A binder at this site has to cover exposed aliphatic side chains while accommodating the lysines and carboxylates among them, and charged groups are costly to strip of water unless they are given a partner. The surface, built mostly of helices and strands, belongs to a Phage-Barnase-EndoU-ColicinE5/D-RelE like nuclease 3 domain-containing protein from Bacilli. The binder is a 115-residue nanobody.

Target sequence: MELVIKIIGSISEDIKRKLGIKTDINNIIMSDGFIKHLEKRNHQNMYKYLDNVSDIIKNPDYIGVNPREKSASLEYVKLYEDNVLLGIKIDIKKDYFYIAIMHEISNLKLSQRIKNKRLIKFDKK

Starting nanobody: QLQLVESGGGLVQAGGSMRLSCAASRNIIFYSMGWHRQAPGKQRELVAKIIAEIPTYADSVKGRFTISRDNTKNTVYLQMNSLKVEDTAVYYCAARDWFTQETYWGQGTQVTVSS

All structures and outcomes here are predictions rather than measurements, and real binding may differ. Numbering is sequential along each chain, with no antibody scheme. Every change is made in the nanobody, and each design is compared with its parent, the best design so far.

## Design 1: W98Y

Trp98, in CDR3, lies against target Met30, Ile35, Leu50 and Asp51. The binder bearing W98Y is predicted to engage the target less tightly than the parent, so Trp98 stays. The complex cannot be modelled reliably, but a single ring may cover less of this patch than the indole does.

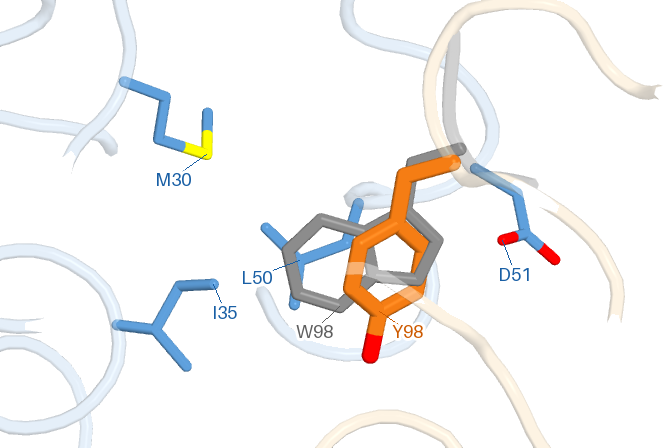
W98Y, with the old side chain in gray, the new one in orange, and target Met30, Ile35, Leu50 and Asp51 in blue. Dashes in these pictures mark polar contacts in a single prediction; the discussion ignores those that don't recur across predictions.

## Design 2: R96F

Arg96, in CDR3, only grazes target Asp51. Against the parent, predicted binding with R96F is far stronger, and the change is carried forward. Phe96 rests on Asp51, which gains a salt bridge from binder Lys49 and a hydrogen bond from Trp98. Binder Phe30 picks up target Ile5, while Phe99 leaves target Lys6 and Met30. The ring may help its neighbours settle around the aspartate.

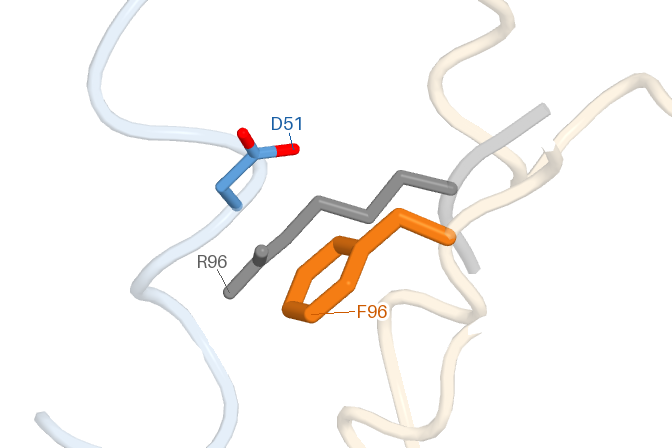
R96F beside target Asp51.

## Design 3: D97E and W98F

In CDR3, Asp97 forms a salt bridge with target Lys6, while Trp98 covers target Met30, Ile35 and Leu50 and hydrogen-bonds to Asp51. Modelled binding after D97E and W98F moves sharply downward, and both are dropped. No reliable placement emerges. Phenylalanine lacks the indole NH, a plausible cost, though the two changes are not separated here.

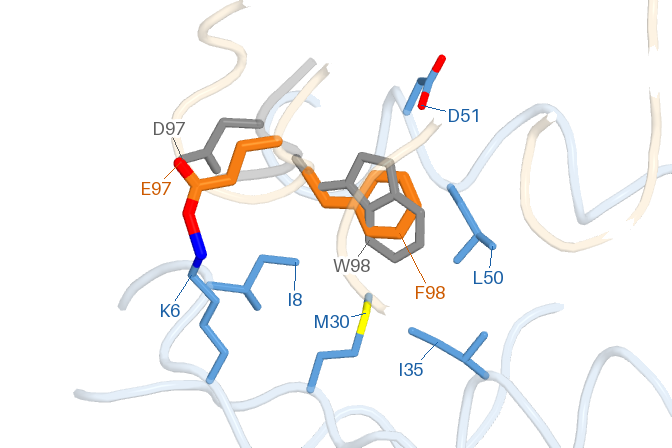
D97E and W98F with target Lys6, Met30, Ile35, Leu50 and Asp51.

## Design 4: Y31F and F99Y

Tyr31, in CDR1, brushes target Lys6. Phe99, in CDR3, sits on target Ile8 and Gly9, with a backbone hydrogen bond to Ser54. There is reason to expect that Y31F and F99Y together strengthen binding, and this becomes the parent. Phe31 remains peripheral, while Tyr99 keeps the old contacts and adds target Ile7. That wider coverage may help, but either change could be responsible.

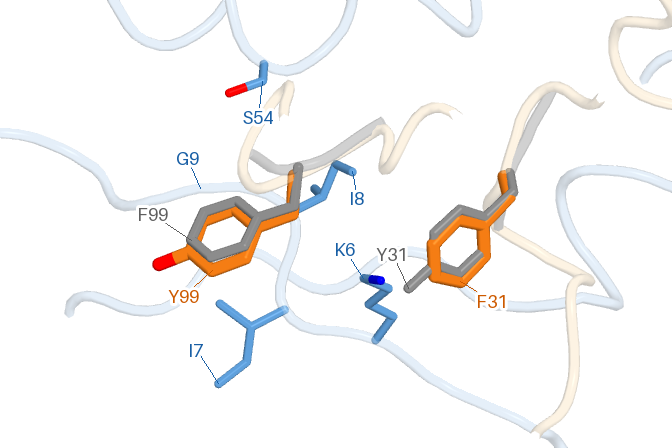
Y31F and F99Y with target Lys6, Ile7, Ile8, Gly9 and Ser54.

## Design 5: E53W

Glu53, in CDR2, makes only glancing contact with target Tyr47. If E53W is introduced, binding is expected to weaken, so the parent stands. Trp53 does reach target Ile35, Leu38, Glu39 and Tyr47, and these added contacts leave the loss unexplained.

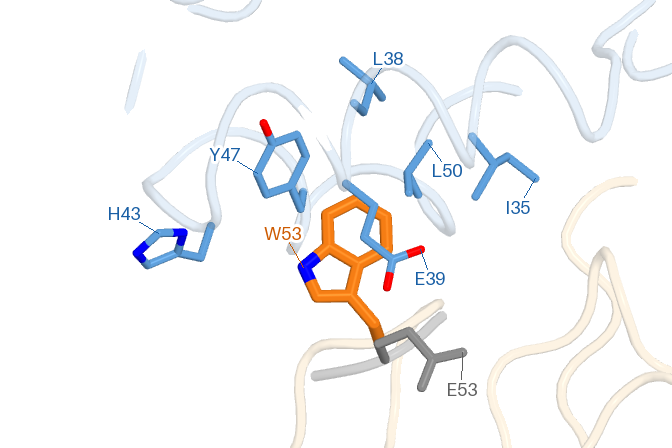
E53W with target Ile35, Leu38, Glu39 and Tyr47.

## Design 6: W98S

Trp98 spans target Met30, Ile35 and Leu50 and donates a hydrogen bond to Asp51. The binder bearing W98S is predicted to hold the target far less tightly than the parent and is set aside. Ser98 touches only Asp51, binder Ile29 shifts from target Val4 to Asp32 and Ile35, and binder Gln101 leaves target Ser54. Serine is probably too small to cover the hydrophobic patch.

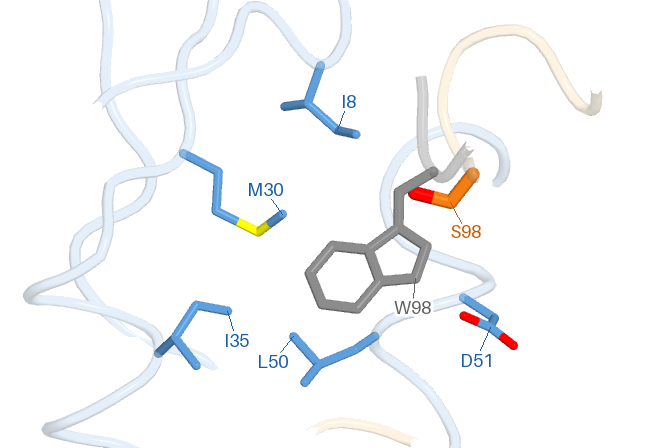
W98S with target Met30, Ile35, Leu50 and Asp51.

## Design 7: W98F and Q101H

Trp98 links that patch to target Asp51, and Gln101, also in CDR3, leans on target Ser54. With W98F and Q101H, predicted binding is far weaker than the parent's, and neither is kept. Phe98 retains target Met30 and Leu50 but loses Ile35 and the hydrogen bond. His101 hydrogen-bonds to Ser54 and the Asp51 backbone. Losing the indole is the likelier cause, although histidine may contribute.

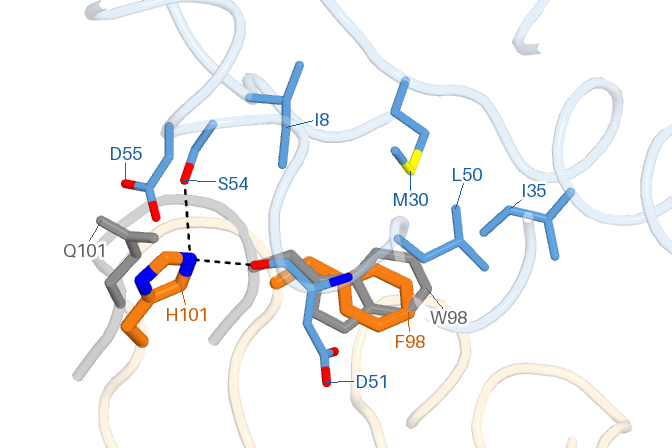
W98F and Q101H with target Met30, Ile35, Leu50, Asp51 and Ser54.

## Design 8: I51V and I54L

In CDR2, Ile51 contacts target Lys48 and Leu50, and Ile54 contacts target Tyr47. Modelled binding after I51V and I54L moves neither up nor down appreciably, and the parent stays. Val51 just skims target Tyr47, Leu50 and Asp51, while Leu54 meets Tyr47 and Lys48. Either this region is tolerant or the changes offset each other.

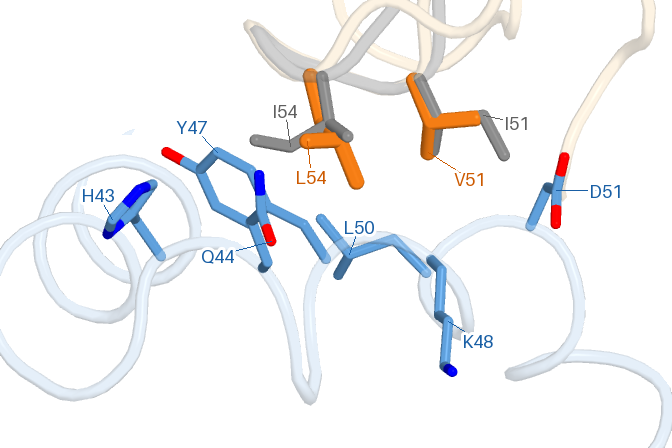
I51V and I54L with target Tyr47, Lys48, Leu50 and Asp51.

## Design 9: F30G

Phe30, in CDR1, nestles among target Val4, Ile5, Lys6, Met30, Ser31, Asp32 and Ile35. F30G is expected to make binding far weaker and is discarded. The variant has no dependable placement. Glycine presumably leaves this surface uncovered and may also loosen the loop.

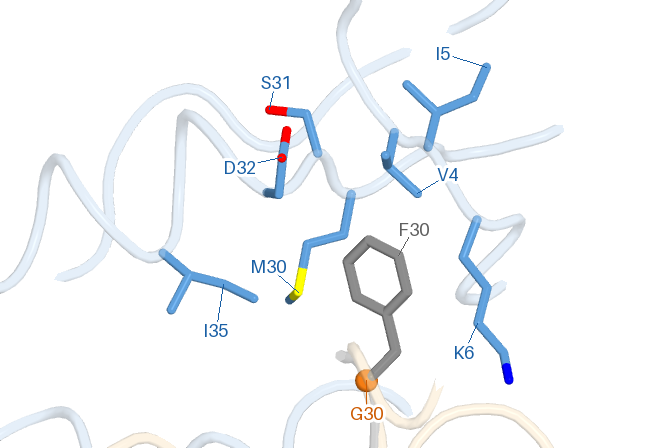
F30G laid onto the parent's pose, with target Val4, Ile5, Lys6, Met30 and Ile35.

## Design 10: W98H

Trp98 offers its rings to target Met30, Ile35 and Leu50 and its NH to Asp51. If W98H is introduced, binding is predicted to weaken greatly, so tryptophan remains. His98 preserves the hydrogen bond and touches Met30 and Leu50 but misses Ile35, while binder Glu53 gains a backbone hydrogen bond to target Glu39. A donor alone appears insufficient without the indole's broad nonpolar face.

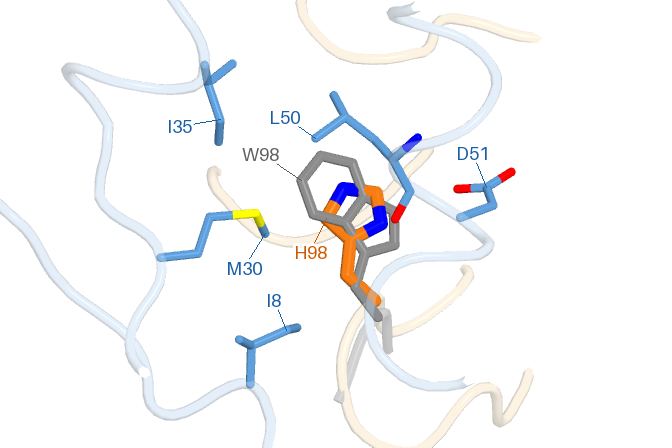
W98H with target Met30, Ile35, Leu50 and Asp51.

## Design 11: F96M

Phe96 rests against target Asp51. The binder bearing F96M is predicted to engage the target about as tightly as the parent, which is retained. Met96 makes the same contact, though binder Gln101 slips off target Ser54. An aromatic ring seems unnecessary here.

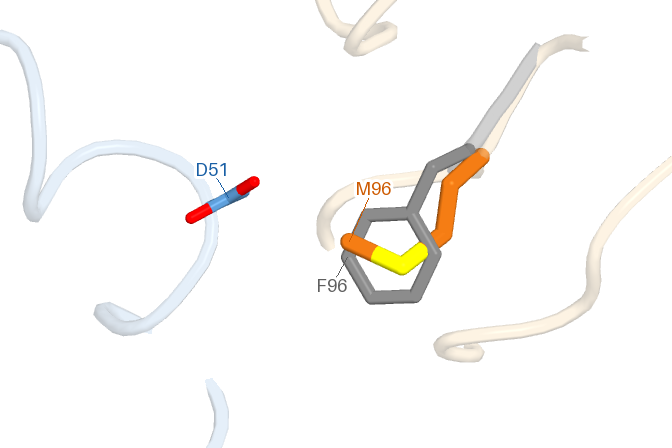
F96M beside target Asp51.

## Design 12: F30I and I54V

Phe30 covers the target strands around Val4 and Met30, and Ile54 touches target Tyr47. Against the parent, F30I with I54V gives far weaker predicted binding, and both are dropped. The new contacts cannot be read with confidence. A branched side chain may replace the flat ring poorly, but I54V could share the cost.

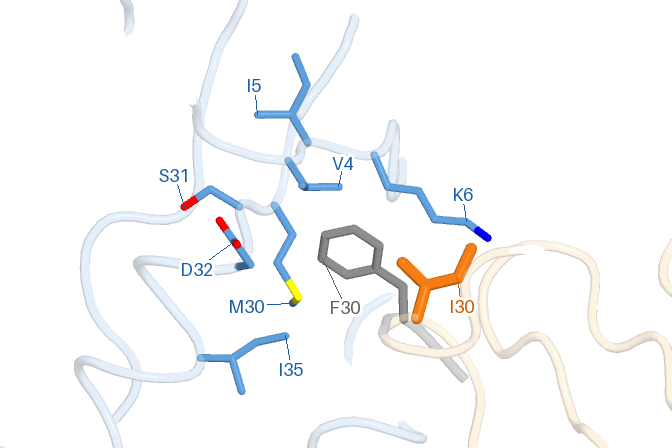
F30I laid onto the parent's pose, with target Val4, Lys6, Met30 and Ile35.

## Design 13: S32F and E53D

Ser32, in CDR1, hydrogen-bonds to target Asp51, while Glu53 scarcely reaches target Tyr47. Modelled binding after S32F and E53D falls steeply, and the parent stands. The binder's position becomes uncertain. Phenylalanine removes a donor and may crowd the aspartate, although its effect cannot be separated from that of E53D.

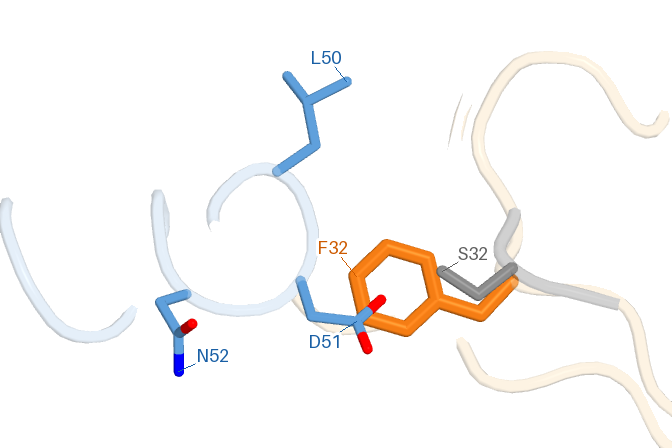
S32F laid onto the parent's pose, with target Leu50, Asp51 and Asn52.

## Design 14: F96R and Y99A

Phe96 contacts target Asp51, and Tyr99 lies along target Ile7, Ile8 and Gly9, its backbone bonded to Ser54. F96R and Y99A together are expected to leave binding about level, so the parent stays. Arg96 hardly meets Asp51, and Ala99 keeps Ile8 and the backbone bond. Binder Lys49 loses its salt bridge, while target Ser54 loses binder Gln101 but gains a backbone hydrogen bond from Trp98. Given how much R96F helped earlier, alanine may be compensating for the arginine's return.

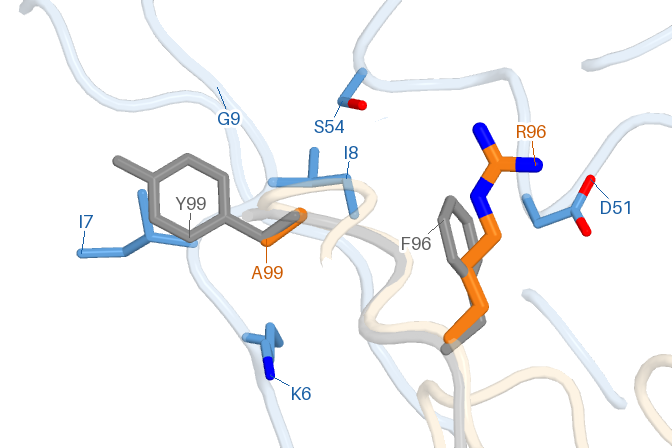
F96R and Y99A with target Ile7, Ile8, Gly9, Asp51 and Ser54.

## Design 15: S32T and D97E

Ser32 hydrogen-bonds to target Asp51, and Asp97 pairs with target Lys6. If S32T and D97E are introduced, predicted binding stays about the same, and neither is adopted. Both interactions survive, probably because the hydroxyl and carboxylate do. Elsewhere in the binder, Glu53 gains a backbone hydrogen bond to target Glu39, while Lys49 loses its salt bridge and Gln101 its contact with target Ser54.

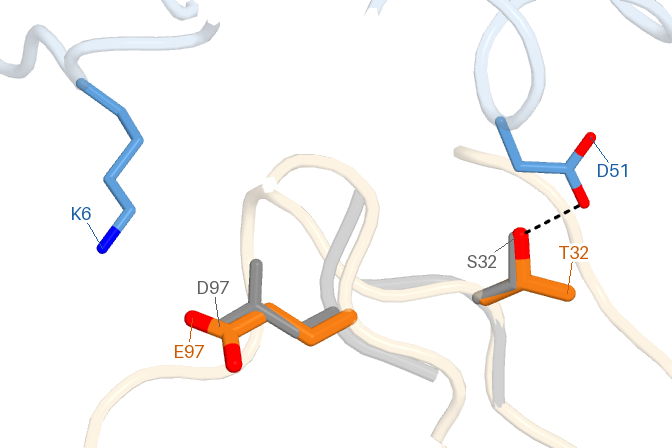
S32T and D97E with target Lys6 and Asp51.

## Design 16: F30D and W98Q

Phe30 and Trp98 both bear on target Met30 and Ile35. The binder carrying F30D and W98Q is predicted to engage far less tightly than the parent and goes no further. There is no trustworthy model of the complex, but two polar side chains probably suit this hydrophobic surface poorly.

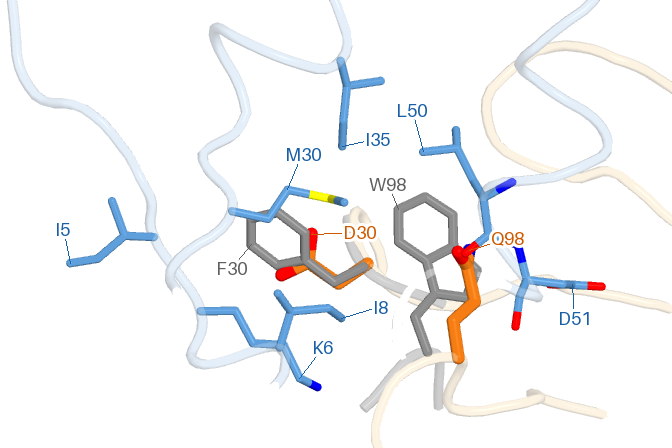
F30D and W98Q laid onto the parent's pose, with target Lys6, Met30, Ile35, Leu50 and Asp51.

## Design 17: F30R

Phe30 reaches from target Val4, Ile5 and Lys6 across to Met30 and Ile35. With F30R, computed binding is far weaker than the parent's, so phenylalanine stays. No convincing placement is found. Arginine would likely bring a poorly solvated charge onto nonpolar surface, close to the positive Lys6.

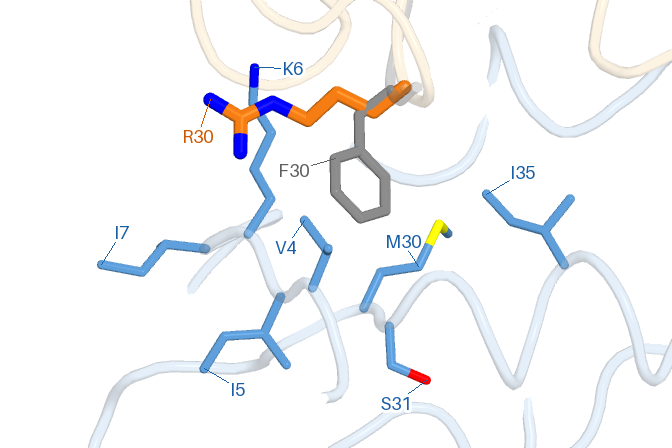
F30R laid onto the parent's pose, with target Val4, Ile5, Lys6, Met30 and Ile35.

## Design 18: K49Y

Lys49, in CDR2, forms a salt bridge with target Asp51. Modelled binding after K49Y moves far downward, and lysine is kept. Tyr49 hydrogen-bonds to Asp51, and binder Gln101 loses target Ser54. Designs 14 and 15 lose the salt bridge with little net effect, so the ring's bulk may matter as well as the missing charge.

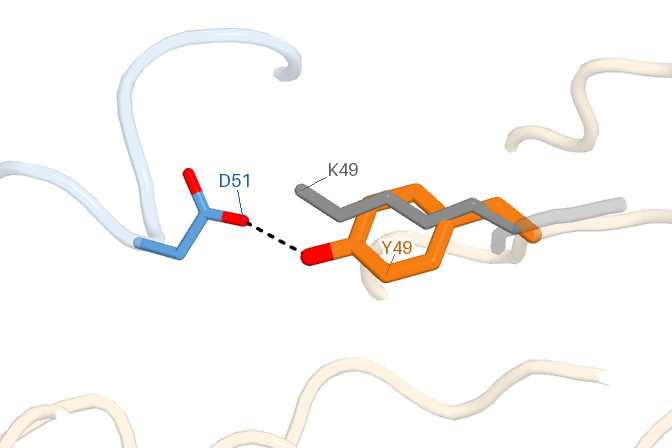
K49Y beside target Asp51.

## Design 19: Y99A and Q101E

Tyr99 covers target Ile7, Ile8 and Gly9 and bonds through its backbone to Ser54, which binder Gln101 also touches. There is reason to expect that Y99A and Q101E strengthen binding, and both are carried forward. Ala99 keeps Ile8 and the backbone bond, and Glu101 stays on Ser54. These contacts do not explain the gain. Attraction to target Lys58 is conceivable, but no salt bridge appears and neither change is tested alone.

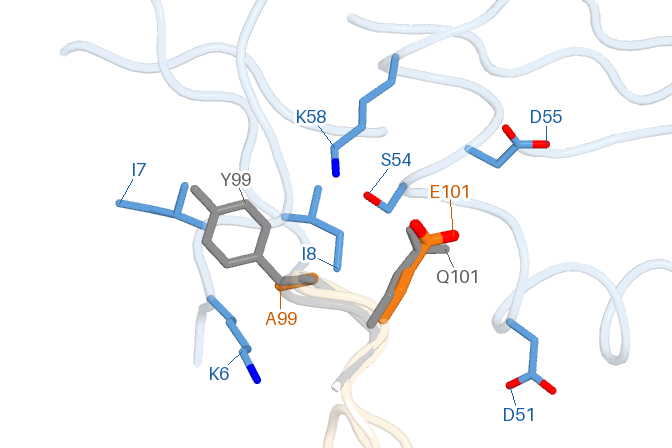
Y99A and Q101E with target Ile7, Ile8, Ser54, Asp55 and Lys58.

## What the target asks of a binder

Design 19 ranks best overall. It differs from the start by Y31F, R96F, F99A and Q101E, with far stronger predicted binding and a confidently modelled interface.

Final nanobody: QLQLVESGGGLVQAGGSMRLSCAASRNIIFFSMGWHRQAPGKQRELVAKIIAEIPTYADSVKGRFTISRDNTKNTVYLQMNSLKVEDTAVYYCAAFDWATEETYWGQGTQVTVSS

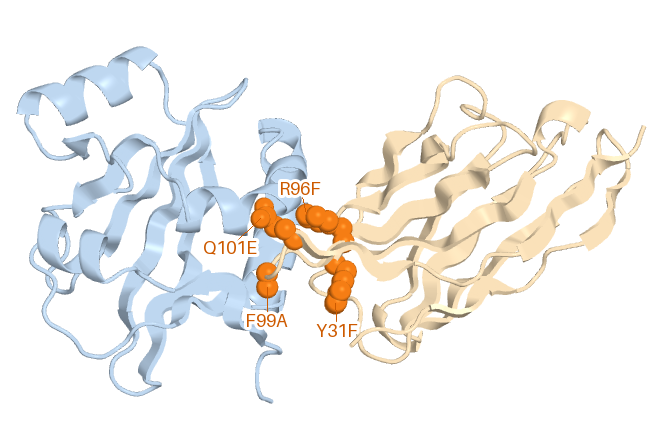
The final complex, with the target in pale blue, the binder in pale orange and the side chains that differ from the start as orange spheres.

The predictions favor two aromatic anchors over target Met30 and Ile35. Binder Phe30 extends onto the strand carrying target Val4, and binder Trp98 both covers the hydrophobic patch and hydrogen-bonds to target Asp51. Every design that replaces either fares worse.

Around that aspartate, they favor a small hydroxyl at binder position 32, lysine at 49, and phenylalanine or methionine at 96. A carboxylate at 97 pairs with target Lys6, and aliphatic side chains at binder positions 51 and 54 suit the surface around target Tyr47 and Lys48. Position 99 makes its backbone hydrogen bond without needing a ring, and does best as alanine alongside Glu101.

The predictions argue against shrinking or charging the anchors, and against large aromatics at binder positions 49, 53 and probably 32, even where the ring makes new contacts.